Client: The target is a bacteriocin immunity protein from Bacillota, possibly only one domain of it: MTKYYLKMDNIMKNMFVVALNDELQAQSEQDECLEETKALLKKVSEYDLAQKRLQITAGEQRQIRKALNRLRSKYLAAGRYSDGIDKIIIQVAKLNTTRHMFW
The binder is a 74-residue minibinder, which starts as: STADENFKRLQRRIDNMPDDDAERFLEALAAELRRNPEAAKELAGEGMPPAQAELMIDLNLELVRMRKAQRRAQ

Modelled complex:
Amino acid sequence: MTKYYLKMDNIMKNMFVVALNDELQAQSEQDECLEETKALLKKVSEYDLAQKRLQITAGEQRQIRKALNRLRSKYLAAGRYSDGIDKIIIQVAKLNTTRHMFW
Amino acid sequence: STADENFKRLQRRIDNMPDDDAERFLEALAAELRRNPEAAKELAGEGMPPAQAELMIDLNLELVRMRKAQRRAQ
């Protein structure tokens, strides 16, 4: 199983929690990803920032990217700057490229 | 950074407030930051763009609303 290690700070944790909750609220009870979204939200919510790195799977990385894109769309629709969200989307996306190249 | 320490202190304060008080406080702060660009710059300091400080306040407001909803469901 491919595992990624993401350096976490407070704004990333808060943003992931908000984004995953928004995604969970948008999903129906019949959504195939519902239980995965719930589990990931719990995992991120309980993550202790003192550990510095969050371990995630490729599937979890995909869910985080999806949730962050939804959050980004929400900000753009409200006429708000998305730069802080874009920065974090890029950091999450780089896990596939950077870690595979050097590991 | 100074901004990072400011938001850590803010987070602790919010975590120790009753949910309704935390929500009202953050709603007022978010509105003030939108009305007053200098307030956003002051909160952001040299550690982040003012728009990012506004984002962090918006995220905290949503977290308090989630906390409120979760506690009502229990």
Which part of the target does it face?

Consultant: A patch built largely from helices. Asn10, Ile11, Asn14, Met15, Val17, Val18 and Asn21 lie along one stretch; Tyr75, Asp83, Gly84, Ile85 and Lys87 form another, with Asp9, Arg80 and Tyr81 in loops. So the surface mixes greasy side chains with polar and charged ones. In the starting model, the binder's helix 4 does most of the work. Leu55, Met56, Leu59, Glu62, Leu63 and Met66 lie against the target, and Asp58 forms a salt bridge with the target's Arg80.

Client: Are these measured results?

Consultant: No. A structure prediction model produced both the complexes and the binding outcomes, so real binding is unknown. Each mutant is compared with the working design, which changes only when a mutant is predicted to bind better.

Client: Please excuse the basic question, but what does phenylalanine in place of Glu62 do to affinity for the target?

Consultant: Reduces it, by a large margin in the predictions, so Glu62 stays. This helix 4 residue rests against the target's Val18. The model finds no reliable placement for the phenylalanine. A plausible reason is size: a bulky aromatic ring may not fit where glutamate does.

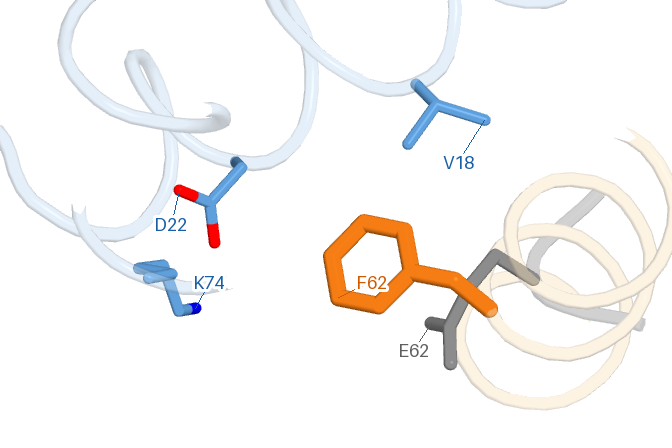
Phenylalanine in place of Glu62, with the old side chain in gray, the new one in orange and the target's Val18, Asp22 and Lys74 in blue. The close-ups each come from a single predicted structure, whose polar contacts are dashed; the text goes by what most predictions agree on, which may be fewer bonds.

Client: Is glycine in place of Leu55 likely to strengthen binding?

Consultant: No, it probably weakens it, and the predicted drop is large. The working design keeps Leu55, which sits in helix 4 and covers the target's Tyr75 and Gly84. Glycine has no side chain to do that, and its position is not modelled with confidence. The lost greasy contact probably explains much of the fall.

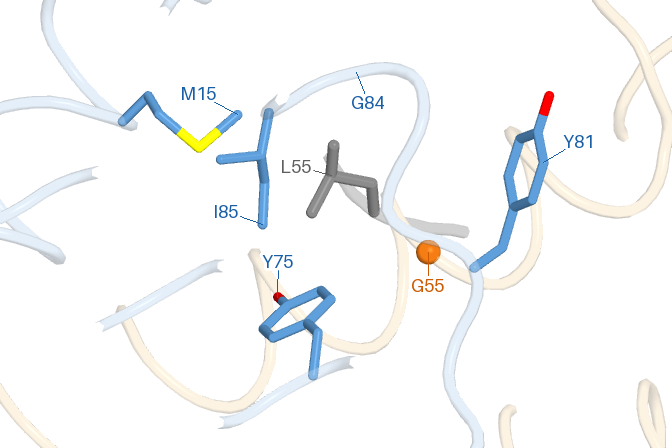
Glycine in place of Leu55, near the target's Met15, Tyr75, Tyr81, Gly84 and Ile85.

Client: True or false: glutamate in place of Met48 strengthens binding to the target.

Consultant: True, binding is predicted to improve, and the working design now carries Glu48. This residue is in the loop before helix 4. Methionine has no lasting contact there, whereas glutamate forms a salt bridge with the target's Lys87. Nearby, Pro49 and Leu55 now touch Tyr81, and Gln52 hydrogen-bonds to it. The likely benefit is a negative charge placed beside a positive one.

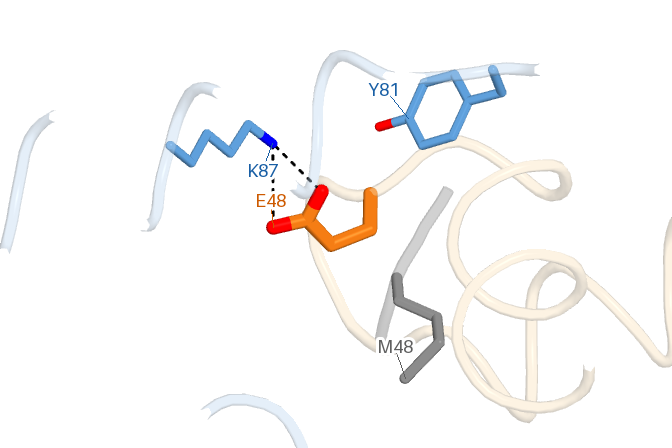
Glutamate in place of Met48, near the target's Tyr81 and Lys87.

Client: Say what asparagine in place of Gln11 does to the interaction with the target.

Consultant: It loosens the interaction, according to the model, so glutamine remains. Gln11, in helix 1, hydrogen-bonds to the target's Asn14. Asparagine loses that bond and only grazes Asn10. Asp4 gains a hydrogen bond to Asn10, but this doesn't rescue the mutant. Asparagine has the same amide on a shorter side chain, so reach is the probable problem.

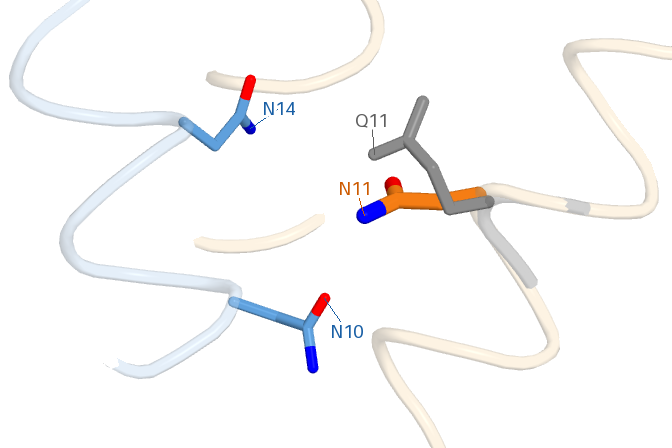
Asparagine in place of Gln11, near the target's Asn10 and Asn14.

Client: For my report I need a short answer, if you would be so kind: what is the expected effect of glutamine in place of Leu55 on binding?

Consultant: Expected to diminish binding, and severely. Leu55 is retained. In the working design it lies against the target's Tyr75, Tyr81 and Gly84; the glutamine has no dependable modelled position. Glutamine isn't small, so lost bulk alone is a poor explanation. Its polarity probably suits this greasy contact badly.

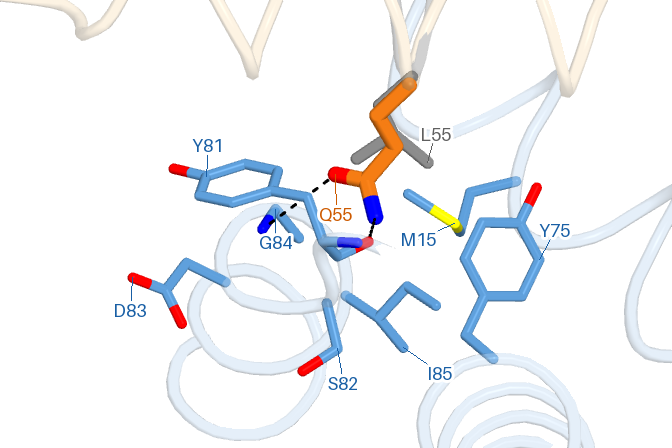
Glutamine in place of Leu55, near the target's Met15, Tyr75, Tyr81, Ser82, Asp83, Gly84 and Ile85.

Client: I'm thinking about phenylalanine in place of Met66 for the binder. Worth it?

Consultant: Probably not; binding is predicted to fall, and methionine stays. Met66, further along helix 4, touches the target's Val17 and Asn21. Phenylalanine keeps Asn21 but loses Val17, and the binder's Glu62 ends up close to the target's Asp22, which has the same charge. The stiffer, bulkier ring may fit less well here.

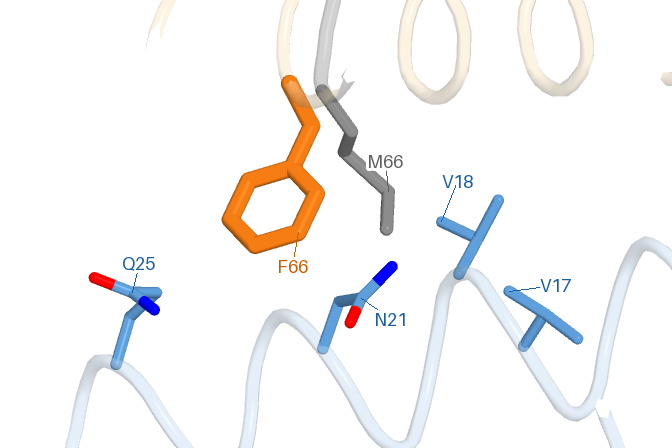
Phenylalanine in place of Met66, near the target's Val17, Val18, Asn21 and Gln25.

Client: Please excuse another basic question, but what does methionine in place of Gln52 do to affinity for the target?

Consultant: Raises it, the model predicts, so Met52 joins Glu48 in the working design. The contacts don't make the reason obvious. Gln52, in helix 4, hydrogen-bonds to the target's Tyr81 and rests on it; methionine makes only marginal contact with Ile11 and Gly84. Pro49 and Leu55 also lose Tyr81, and Met56 loses Ile11. In return, Asp4 contacts Asn10, and its side chain hydrogen-bonds to the backbone of Ile11.

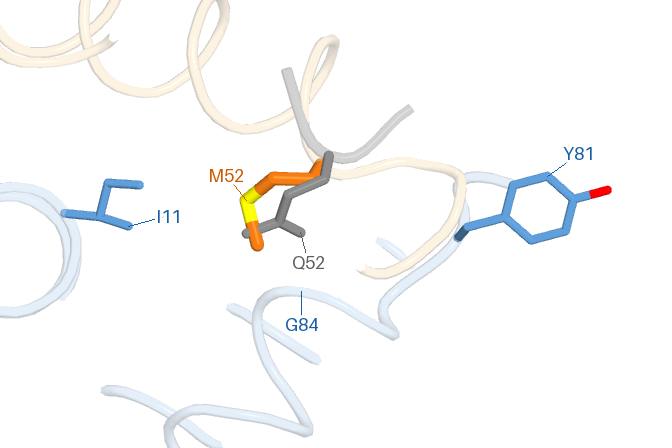
Methionine in place of Gln52, near the target's Ile11, Tyr81 and Gly84.

Client: Is aspartate in place of Gln11 likely to strengthen binding?

Consultant: No, it probably weakens it, with a large predicted loss. Gln11 is kept. The local contacts alone would not suggest this: aspartate still hydrogen-bonds to the target's Asn14 and adds a bond to Asn10. Met52 also gains Ile11. However, Asp4 loses its contacts with Asn10 and the backbone of Ile11, which may be part of the cost.

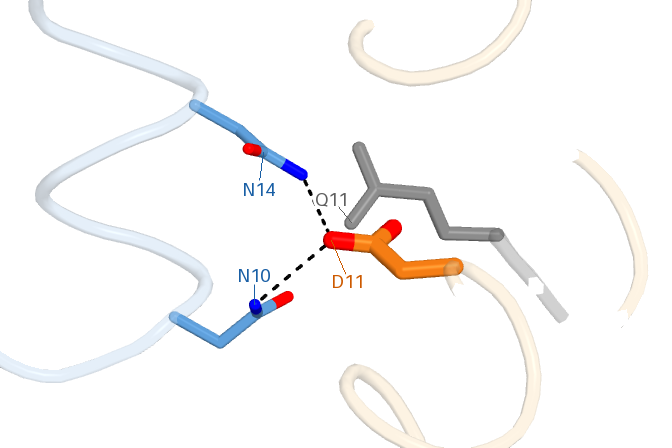
Aspartate in place of Gln11, near the target's Asn10 and Asn14.

Client: True or false: asparagine in place of Ala51 strengthens binding to the target.

Consultant: False; predicted binding is essentially unchanged, and Ala51 stays. This loop residue lies against the target's Tyr81. Asparagine does too, and its side chain hydrogen-bonds to that residue's backbone. Pro50 picks up Asp83 and Asp58 picks up Tyr75. These extra contacts bring no predicted gain, a reminder that counting contacts isn't enough.

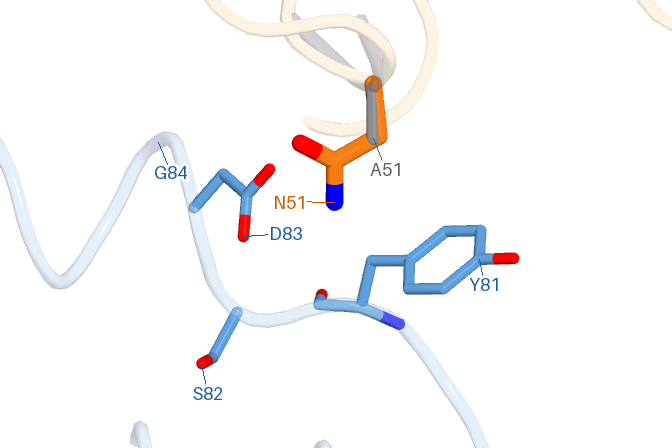
Asparagine in place of Ala51, near the target's Tyr81, Ser82, Asp83 and Gly84.

Client: Say what valine in place of Glu54 does to the interaction with the target.

Consultant: It loosens the interaction in the predictions, so the glutamate remains. Glu54, in helix 4, forms a salt bridge with the target's Arg80; valine has no charge and makes no steady contact. The binder's Arg34 now sits near Arg80, like beside like. Met52 and Leu55 gain Tyr81, while Asp4 and Pro49 lose contacts. The missing negative charge is the likeliest cause.

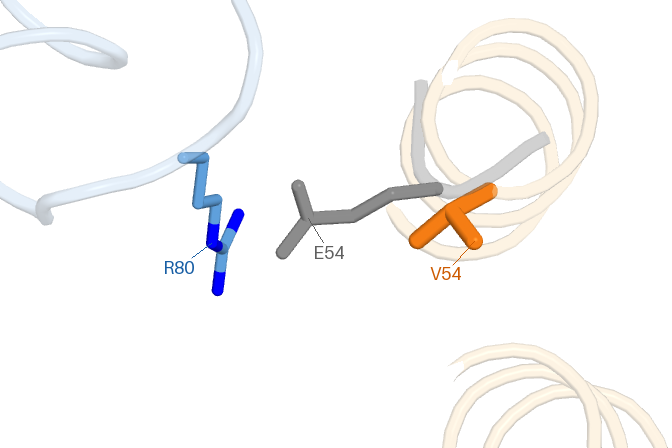
Valine in place of Glu54, near the target's Arg80.

Client: For my report, another short answer, please: what is the expected effect on binding of asparagine in place of Phe7 together with glycine in place of Ala51?

Consultant: Expected to enhance binding. Both replacements enter the working design, though their separate contributions are unknown. Phe7, in helix 1, covers the target's Asn10, Ile11 and Asn14; Asn7 keeps only Ile11. Gly51 has little contact with Tyr81. Elsewhere, Pro50 reaches Tyr81 and Asp83, and Met52 reaches Ile11, while Asp4 loses Asn10 and Pro49 loses Gly84. This mixed exchange doesn't clearly explain the gain.

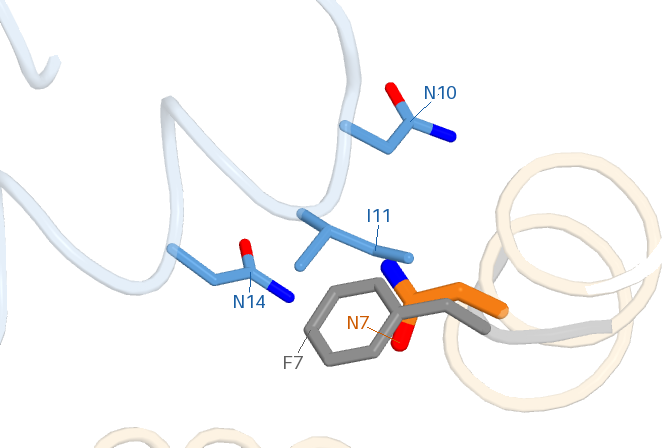
Asparagine in place of Phe7, near the target's Asn10, Ile11 and Asn14.

Client: I'm thinking about tryptophan in place of Asn7 plus valine in place of Met52. Worth it?

Consultant: Probably not; binding is predicted to fall steeply, and neither replacement is kept. Asn7 and Met52 both touch the target's Ile11. Tryptophan turns up against Asn10 instead, and valine just brushes Gly84. Leu55 gains Met15, but Asp4 loses Asp9 and Lys8 loses Asn10. Losing cover over Ile11 may matter, but the pair can't show which replacement does the harm.

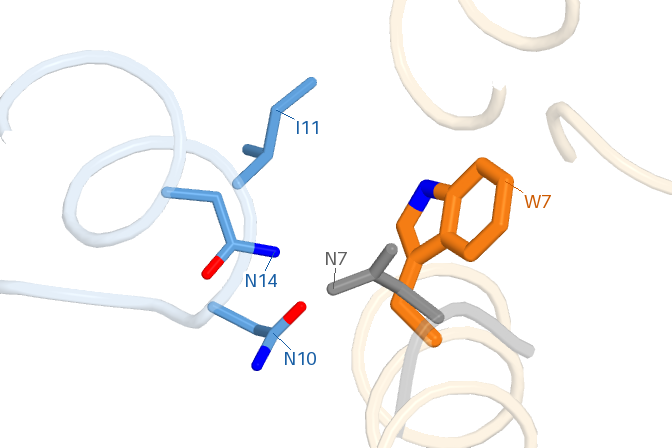
Tryptophan in place of Asn7, near the target's Asn10, Ile11 and Asn14.

Client: Please excuse the question, but what does glutamate in place of Asp4 do to affinity for the target?

Consultant: Leaves it alone, as far as the model can tell, so Asp4 stays. Either acid, in helix 1, lies against the target's Asp9 despite the matching charge. Aspartate's side chain hydrogen-bonds to the backbone of Asn10; with glutamate, the binder's own backbone bonds to Asn10. Asn7 gains Asn10 as Lys8 loses it. Keeping the same charge probably keeps the balance.

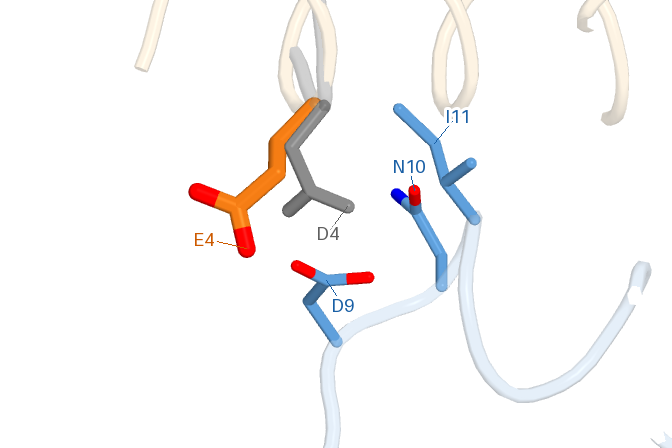
Glutamate in place of Asp4, near the target's Asp9, Asn10 and Ile11.

Client: Is the double mutant with leucine in place of Gln11 and valine in place of Leu59 likely to strengthen binding?

Consultant: No, it probably weakens it, and the working design keeps both original residues. Leu11 loses the hydrogen bond to the target's Asn14 and rests on Asn10. In helix 4, Leu59 covers Met15 and Val18, whereas the smaller valine touches Asn14 instead. Leu55 gains Met15. Either loss could contribute, and the blame can't be divided.

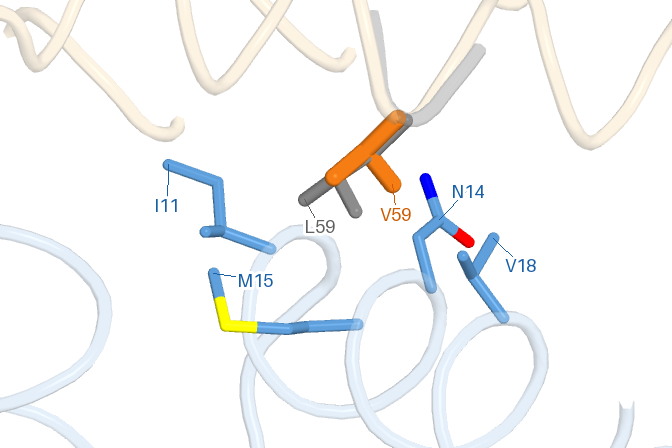
Valine in place of Leu59, near the target's Ile11, Asn14, Met15 and Val18.

Client: True or false: glutamate in place of Met52 strengthens binding to the target.

Consultant: False; binding is essentially unchanged in the predictions, and Met52 stays. Methionine rests on the target's Ile11, while glutamate forms a salt bridge with Lys87. Pro49 loses Lys87 and Met56 loses Ile11. One fair reading is that the new charge pairing offsets the lost greasy contact.

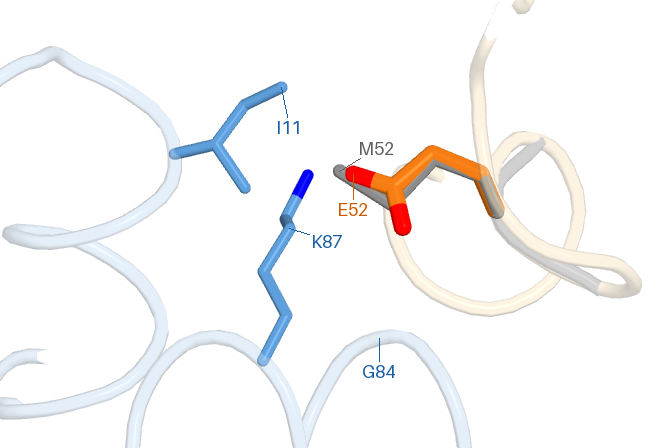
Glutamate in place of Met52, near the target's Ile11, Gly84 and Lys87.

Client: Say what phenylalanine in place of Leu55 does to the interaction with the target.

Consultant: It loosens the interaction, by the model's estimate, so leucine holds its place. Phenylalanine actually touches more: Met15 and Tyr81 as well as leucine's Tyr75, Gly84 and Ile85. But Glu48 loses its salt bridge with Lys87, and Pro49 trades Asp83 and Lys87 for Tyr81. The larger ring may disturb its neighbors.

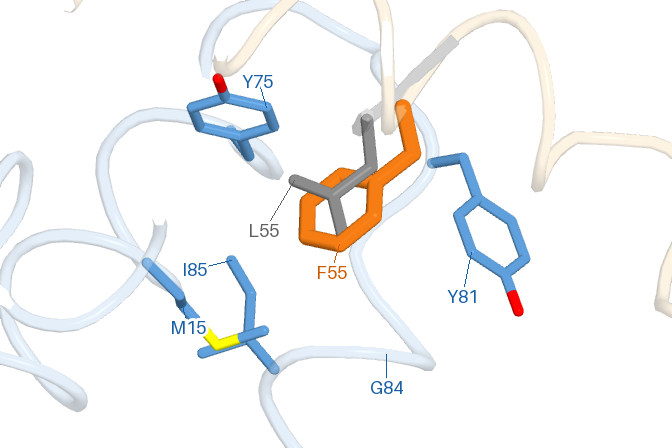
Phenylalanine in place of Leu55, near the target's Met15, Tyr75, Tyr81, Gly84 and Ile85.

Client: For my report, what is the expected effect of asparagine in place of Met66 on binding?

Consultant: Expected to have no effect, so Met66 stays. Methionine touches the target's Val17 and Asn21; the shorter, polar asparagine only skims Asn21 and Gln25. That contact seems to contribute little to the prediction.

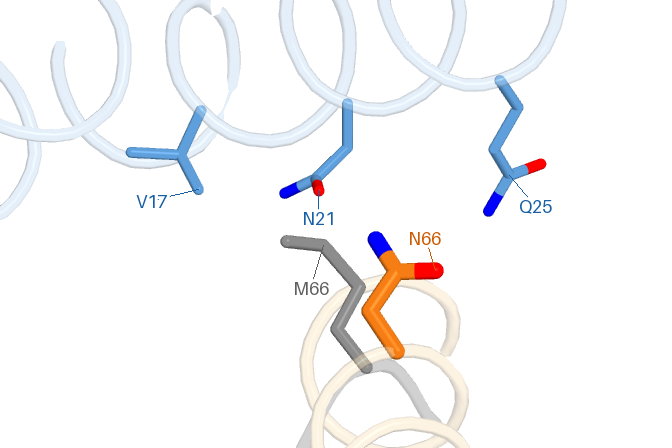
Asparagine in place of Met66, near the target's Val17, Asn21 and Gln25.

Client: Where does the working design end up?

Consultant: With four replacements: Asn7, Glu48, Gly51 and Met52. It is the best of the series, predicted to bind far better than the starting design, with a confidently modelled interface. Its sequence is: STADENNKRLQRRIDNMPDDDAERFLEALAAELRRNPEAAKELAGEGEPPGMAELMIDLNLELVRMRKAQRRAQ

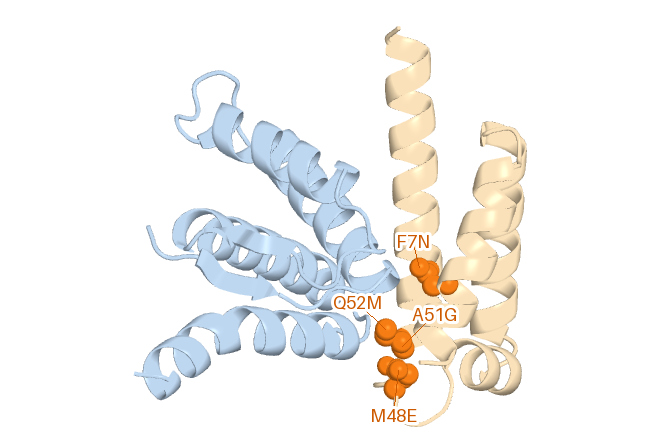
The whole final complex, with the target in pale blue, the binder in pale orange and the side chains that differ from the start as orange spheres.

Client: So what does this target want from a binder?

Consultant: The predictions favor a greasy helix with acids at chosen points. Position 55 is the clearest: leucine beats glycine, glutamine and phenylalanine, so it wants a mid-sized greasy side chain near Tyr75 and Gly84. Leu59 and Leu63 cover Met15, Val17 and Val18, though Leu59 is tested only within a pair and Leu63 not at all.

Acids suit the basic residues: Glu48 beside Lys87, and Glu54 or Asp58 beside Arg80, although Asp58 is never varied. Keep Glu62 rather than a bulky ring. At position 11, glutamine is favored over asparagine and aspartate; leucine appears only in a losing pair.

Other positions are more forgiving. Position 52 prefers methionine to glutamine but accepts glutamate, and position 4 accepts either acid. Position 66 tolerates asparagine but not phenylalanine. At position 51, alanine and asparagine are equivalent, and glycine belongs to a winning pair. Asn7 comes from that same pair, so its own value is unproven, as is the harm from tryptophan there. Above all, avoid judging a replacement by its number of contacts: Phe55 gains several and is still predicted to bind less well.